# Designing a minibinder against Archease

The target is Archease from Polyangium.

Target sequence: MTPGPNGPRHSFEDHTAEVRLVLCAPTLPELFAEAGRALAELAVGEGTPLPEPTGEPVSISLTSVDRDALLVDWLNELVYHTEVDARAYVTFRFDELDQDHLVAQVRGAEVPGLRPLVKAATLHDVHITEDSNGYSVRVVLDI

Starting binder sequence: GPAERLREVRAVRDEFRDLLYDAREAGSSPERIETLRQILKEIYVVLRAAGGEYAPVYMAAVRAQ

The predicted pose of the binder on its target:
């Protein structure tokens, strides 16, 4: 884990038919938001600036067995909405976020010709760790 | 087995993802696009009901142990 100075961060580690998303952030809401931004980055193409959101927020409410599962469910909910709405979701406001539950408002922008790379986030070896520098996790994304 | 069924449902999901994306690019009728969207939503209901136990990478790791 890279030491967490200020602000959330992510990176990608490639595998055959998979991408590993590596996240760290000072707080849990920032970790979940950074996860969402990473998905948007993959949807619009690495190196492409994220679009400004338009339109009404989409409300997401999830309850999961623990926070690791919650993060995976969050990512999969975003994949789902990206696919059916043809929008890359780029801003995330959490009304509630705890160890097994979240309520969020998300906004995105239409992406012409969208073909999202990511098919799903998997629970395999997902474990959010917390230390004095913040939160970190690795998530395997199926492409 | 359960792992094989999950792979089959995911393959169907992938097929309908591509059909939806192709329909949008081709400028298909709103009715066809909405039909494909609804089918894809129903497939996701099945995948969500199956839970995280259907992750292909997780199942491979469990079997290797």
């Amino acid at each position: 884990m890279t030491p967490g100075p200020n602000g959330p961060r992510h990176s990608f580690e490639d595998h055959t038919a998979e991408v590993r998303l590596v996240l760290c952030a000072p707080t849990l809401p920032e970790l979940f938001a950074e996860a969402g931004r990473a998905l948007a980055e993959l949807a619009v193409g690495e190196g492409t600036p994220l679009p400004e959101p338009t339109g009404e927020p989409v409300s997401i409410s999830l309850t999961s067995v623990d926070r690791d599962a919650l993060l995976v469910d969050w990512l999969n909910e975003l994949v789902y909405h990206t696919e059916v709405d043809a929008r890359a979701y780029v801003t995330f406001r959490f009304d509630e976020l705890d160890q097994d539950h979240l309520v969020a408002q998300v906004r995105g922008a239409e992406v012409p010709g969208l073909r999202p790379l990511v098919k799903a986030a998997t629970l395999h070896d997902v474990h959010i760790t917390e230390d004095s520098n913040g939160y970190s996790v690795r998530v395997v994304l199926d492409i | 087995g359960p792992a094989e069924r999950l792979r089959e449902v995911r393959a169907v999901r992938d097929e309908f993802r591509d059909l939806l994306y192709d329909a949008r690019e081709a400028g298909s009728s709103p009715e066809r696009i909405e039909t494909l969207r609804q089918i894809l939503k129903e497939i996701y209901v099945v995948l969500r009901a199956a839970g995280g136990e259907y992750a292909p990478v997780y199942m491979a790791a469990v079997r290797a142990q």

All structures and effects on binding here are computed, reflecting a prediction model's assessment of the interface rather than any measurement.

## Round 1

Q: What does E31R, a charge reversal on the binder's second helix, do?

A: It ties with the starting design in silico and is not kept. The pose shifts, but neither glutamate nor arginine holds a steady contact with the target.

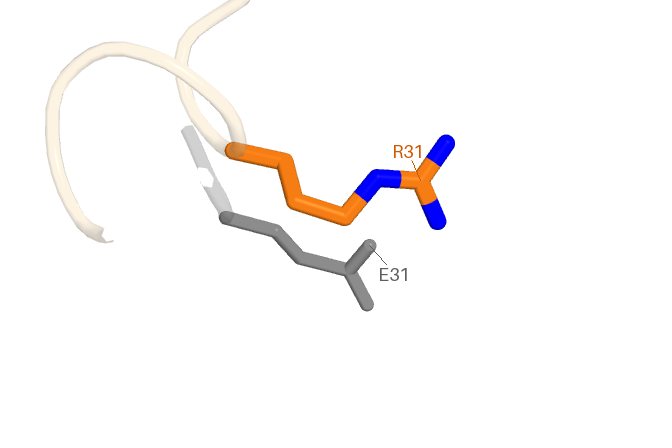
E31R, with the old side chain gray and the new one orange; target residues, blue in close-ups, are too distant to appear. In every panel, a dashed line is a polar contact in that particular model; the text goes by what most predictions agree on, which may be fewer bonds.

## Round 2

Q: How does V57F, further along that helix, fare?

A: It performs about the same in silico, so V57 stays. Although the binder settles differently, the larger ring finds no lasting partner, just as valine had none.

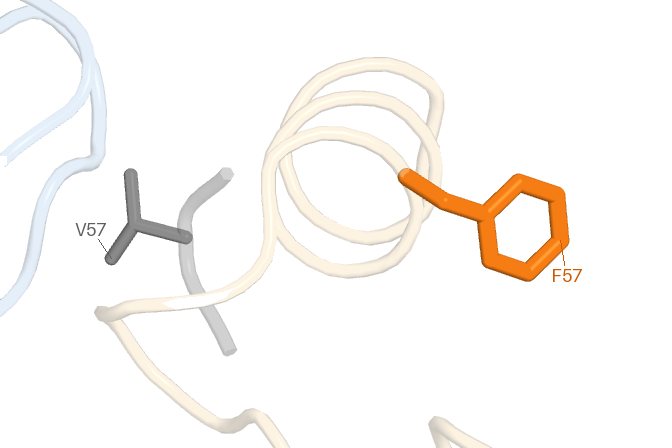
V57F, with the old binder overlaid on the new pose and no target residue near enough to draw.

## Round 3

Q: What happens with Y21E on the first helix?

A: It underperforms in silico and is dropped. Tyrosine rests against the target's loop residues R115 and P116. With glutamate, the binder cannot be placed reliably, so there are no new contacts to interpret. This version of the interface may depend on the ring's packing.

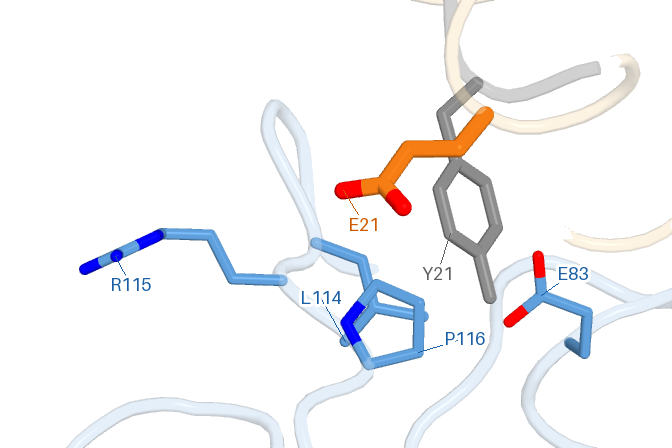
Y21E beside target residues E83, L114, R115 and P116.

## Round 4

Q: What about R17E, one helical turn away?

A: This substitution underperforms in silico, and R17 stays. Arginine forms a salt bridge with target E83, lies against K119 and hydrogen-bonds to the backbone of P116 and V118. The glutamate variant has no trustworthy pose, plausibly because it cannot donate those hydrogen bonds and would repel E83.

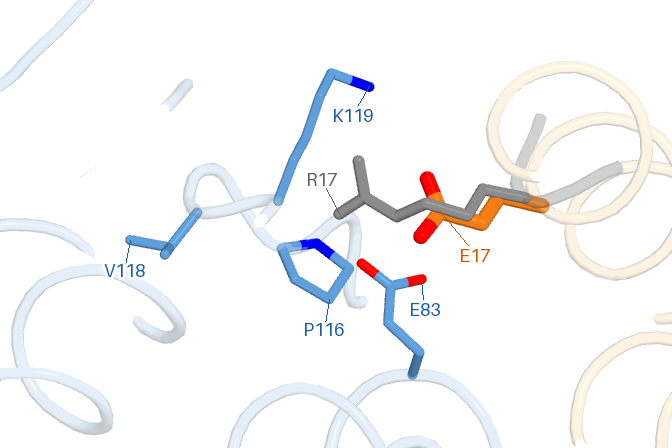
R17E with target residues E83, P116, V118 and K119.

## Round 5

Q: What follows from Y21F, which removes a hydroxyl on the first helix?

A: It outperforms the start by a wide margin in silico and becomes the working design. Phenylalanine retains tyrosine's contacts with target R115 and P116 and also meets E83. The pose shifts, bringing binder M59 and R63 against target L123. A ring without the hydroxyl may seat better by this loop, letting the second helix reach more of the target.

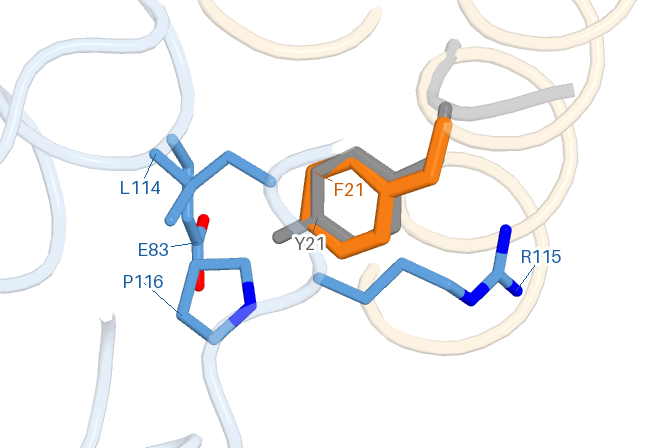
Y21F among target residues E83, L114, R115 and P116.

## Round 6

Q: How does Y44H on the second helix compare?

A: In silico it outperforms the working design, and it is carried forward. Tyrosine touches Y80 and E83 on a target helix and hydrogen-bonds to E83. Histidine sits against Y80 and E77, hydrogen-bonding to E77 instead.

As the pose moves, binder L40 meets target V84, binder Y58 meets target L123, and binder R63 pairs with target D66. Binder D14 loses its packing and salt bridge with target K119, and binder K41 leaves V84. The benefit may come from this wider rearrangement as much as from the new hydrogen bond.

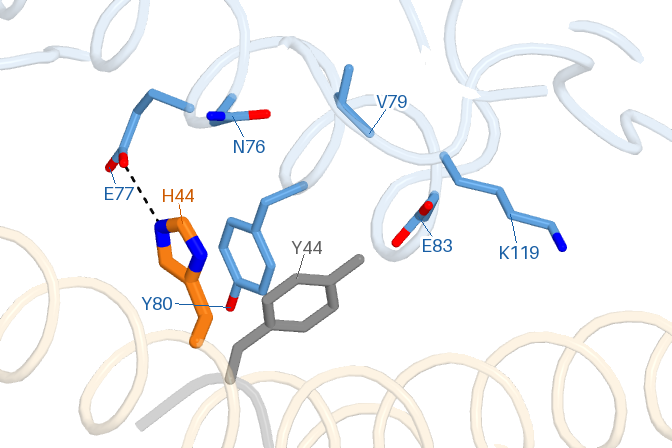
Y44H with target residues including E77, Y80 and E83.

## Round 7

Q: What does R63K do near the binder's C-terminus?

A: The result is level in silico, so arginine remains. Its salt bridges to target D66 and D68 disappear, and lysine forms nothing steady in their place, suggesting that they contribute little.

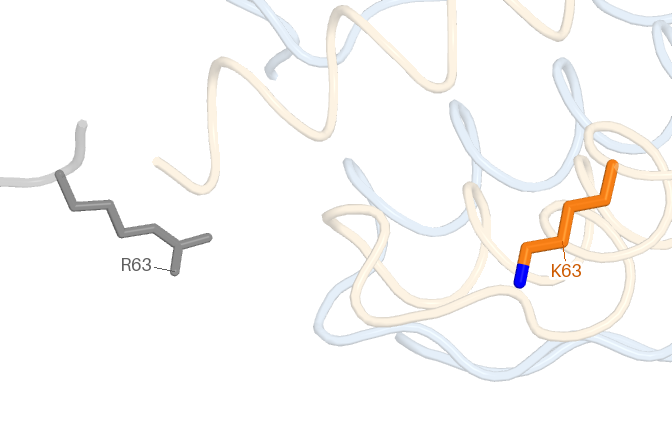
R63K, with the old binder superimposed on the new pose and no target residue within drawing range.

## Round 8

Q: How does D18Y on the first helix turn out?

A: It underperforms in silico and is discarded. Aspartate's salt bridge with target R115 gives way to tyrosine lying against target P116 and hydrogen-bonding to its backbone. Binder R17 loses its own bond to that backbone, binder D22 loses its bridge to R115, and binder F21 trades target E83 for L114. The new contacts apparently fail to repay the disrupted polar network.

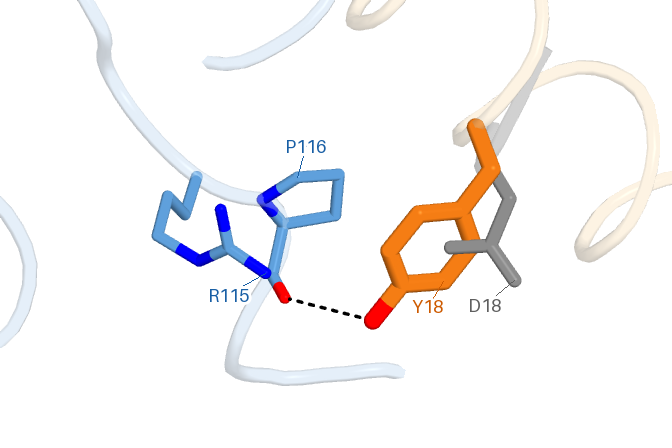
D18Y next to target R115 and P116.

## Round 9

Q: What is the effect of R37W on the second helix?

A: The variant underperforms heavily in silico, so R37 is retained. Arginine hydrogen-bonds to the backbone of target V84 and forms a salt bridge with D85, whereas tryptophan only leans on target Y80 and V84. The pose shifts, binder H44 loses its hold on target E77, and binder R17 loses its bond to the target's V118 backbone. Arginine's polar contacts probably help position the whole binder.

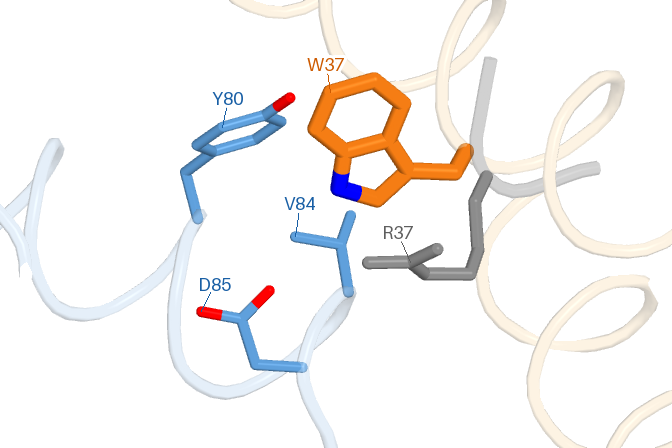
R37W with target residues Y80, V84 and D85.

## Round 10

Q: What comes of G51H, also on the second helix?

A: It outperforms the working design in silico and is adopted. Glycine has no steady contact, while histidine hydrogen-bonds to target D73 and rests against L123. Its polar ring seems suited to a spot with both acidic and nonpolar neighbours.

Elsewhere, binder R10 pairs with target D142, binder Y54 meets L123, and binder Y58 bonds to the backbone of target D125. Binder R17 gives up its bond to target V118, and binder R63 its bridge to target D68.

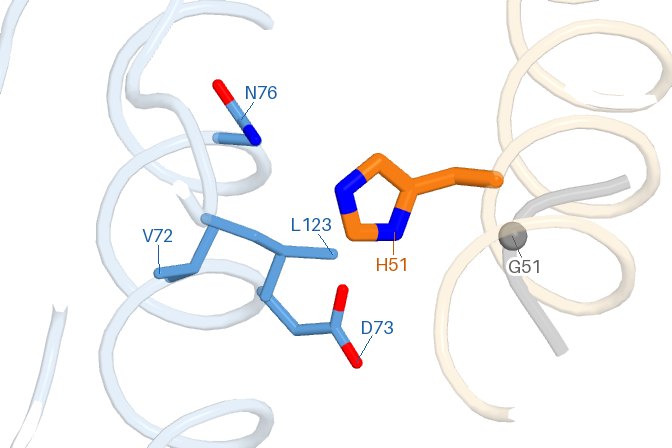
G51H among target residues V72, D73, N76 and L123.

## Round 11

Q: How does Y58I, late in the second helix, fare?

A: Isoleucine underperforms in silico and is not kept. Tyrosine lies against target L123 and hydrogen-bonds to the D125 backbone, while isoleucine makes no steady contact, probably because it is shorter and lacks a polar group. Binder R63 regains its bridge to target D68 without making up the difference.

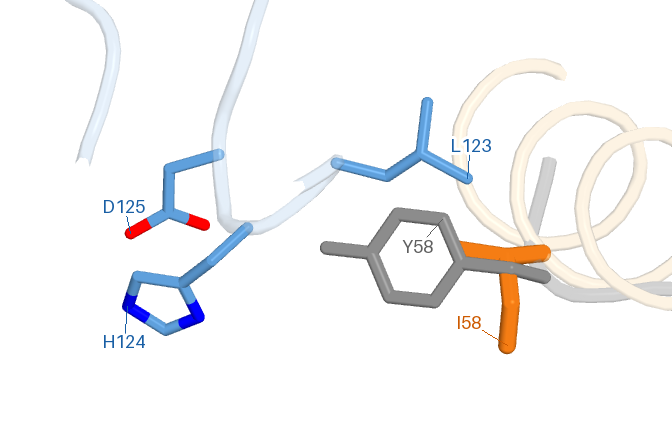
Y58I beside target L123, H124 and D125.

## Round 12

Q: What does R63K do with binder H51 now present?

A: It again ties in silico and is left out. Arginine at this helix end only grazes target D66 and lysine has no stable partner, so there seems little to lose.

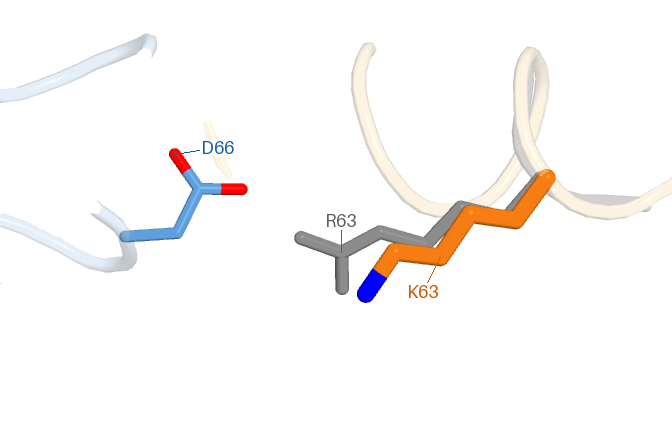
R63K near target D66.

## Round 13

Q: What about the neighbouring substitution A64G?

A: Performance is essentially unchanged in silico, and alanine stays. Neither residue steadily engages the target. A salt bridge from binder R63 to target D68 returns with no evident benefit.

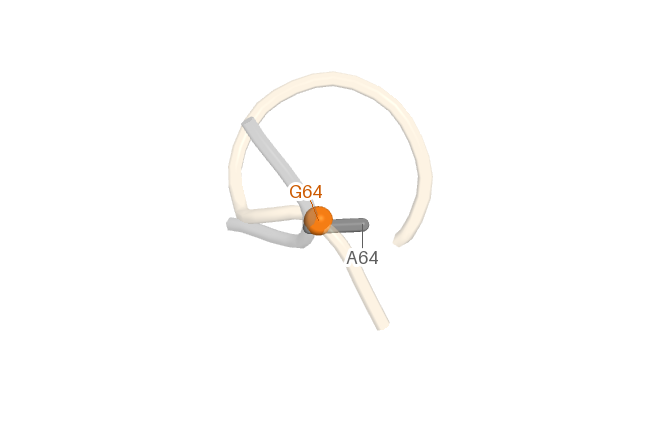
A64G, with no target residue close enough to show.

## Round 14

Q: What happens with V45P in the middle of the second helix?

A: It roughly matches the working design in silico and is not adopted. Neither residue has a steady target contact. Binder R17 regains its bond to the target's V118 backbone, while binder K41 leaves target Y80. Proline usually disrupts helices, and the contacts do not explain why it is tolerated here.

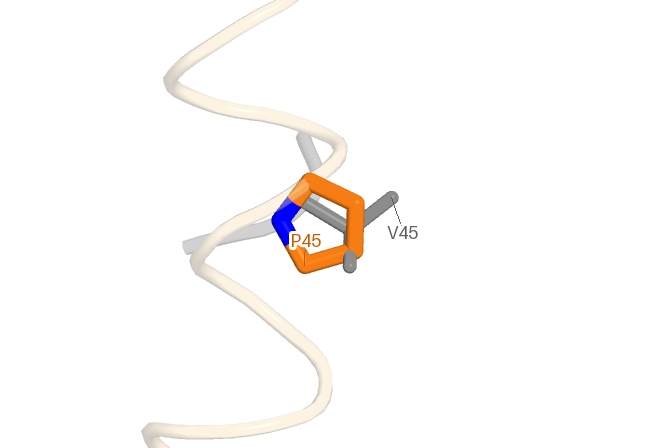
V45P, with no target residue near enough to appear.

## Round 15

Q: How does F21E on the first helix compare?

A: It comes out about even in silico, and F21 stays. Phenylalanine touches target E83, R115 and P116. Glutamate loses P116 and forms a salt bridge with R115, but places its negative charge near E83. Binder D18 loses its bridge to R115, while binder R17 bonds to the target's V118 backbone.

Glutamate here underperformed in round 3. The second-helix contacts gained since then may make the design less dependent on this ring.

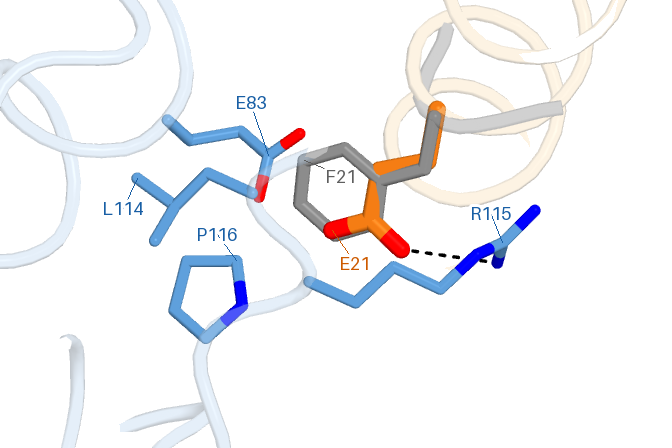
F21E with target residues E83, L114, R115 and P116.

## Round 16

Q: What does H44W, a larger ring on the second helix, do?

A: It draws level in silico, so histidine remains. Tryptophan gives up histidine's contacts with target E77, keeps Y80 and spreads across N76, V79 and E83, hydrogen-bonding to E83. Binder R13 pairs with E83 and binder R48 meets Y80, but binder R17 comes near the like charge of target K119. These gains and costs may cancel.

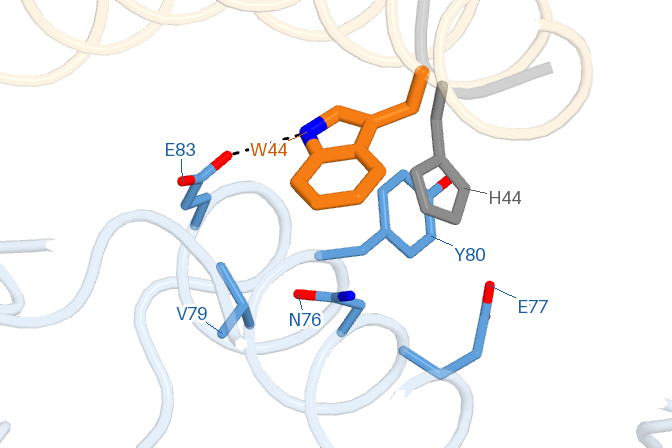
H44W among target residues N76, E77, V79, Y80 and E83.

## Round 17

Q: How does R13Y on the first helix fare?

A: It makes no clear difference in silico and is not kept. Arginine's hydrogen bond to the target's K119 backbone is exchanged for tyrosine's bond to target E83 and contact with Y80. This may be offset by binder R10 losing its bridge to target D142, and binder K41 and H44 losing their packing against target Y80 and E77, respectively.

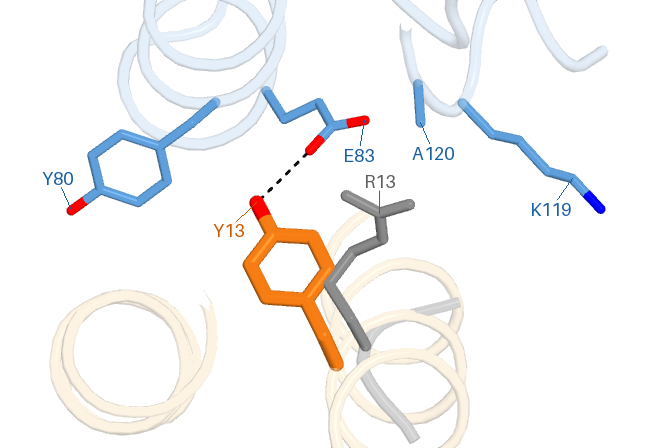
R13Y with target residues Y80, E83, K119 and A120.

## The resulting design

The best design carries Y21F, Y44H and G51H. It far outperforms the start in silico, and its interface is predicted with confidence.

Final binder sequence: GPAERLREVRAVRDEFRDLLFDAREAGSSPERIETLRQILKEIHVVLRAAHGEYAPVYMAAVRAQ

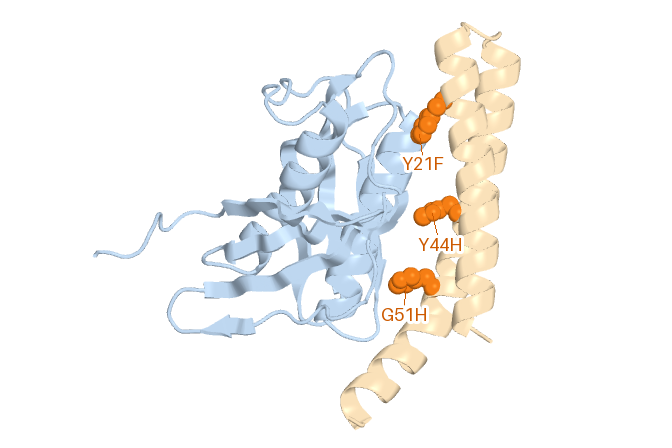
The final complex, with the target pale blue, the binder pale orange and the substituted side chains as orange spheres.

## What this target wants from a binder

The predictions favor arginine at binder positions 17 and 37, where it pairs with target E83 and D85, respectively, and bonds to nearby backbone. They also favor keeping the binder's acidic D18, D22 and E25 around target R115, although only D18 was varied. At binder position 21, phenylalanine is preferred to tyrosine, while glutamate is tolerated only in the later design.

Along the binder's second helix, the predictions favor a hydrogen-bonding ring at 44 against target Y80, with histidine ahead of tyrosine and tryptophan comparable to histidine. Binder H51 and Y58 each combine contact with target L123 and a hydrogen bond, to target D73 and the D125 backbone, respectively.

The substitutions tried at binder positions 13, 31, 45, 57, 63 and 64 change little. The predictions argue against reversing the charge at 17, replacing the charged residues at 18 or 37 with bulky aromatics, and exchanging tyrosine at 58 for a shorter nonpolar side chain.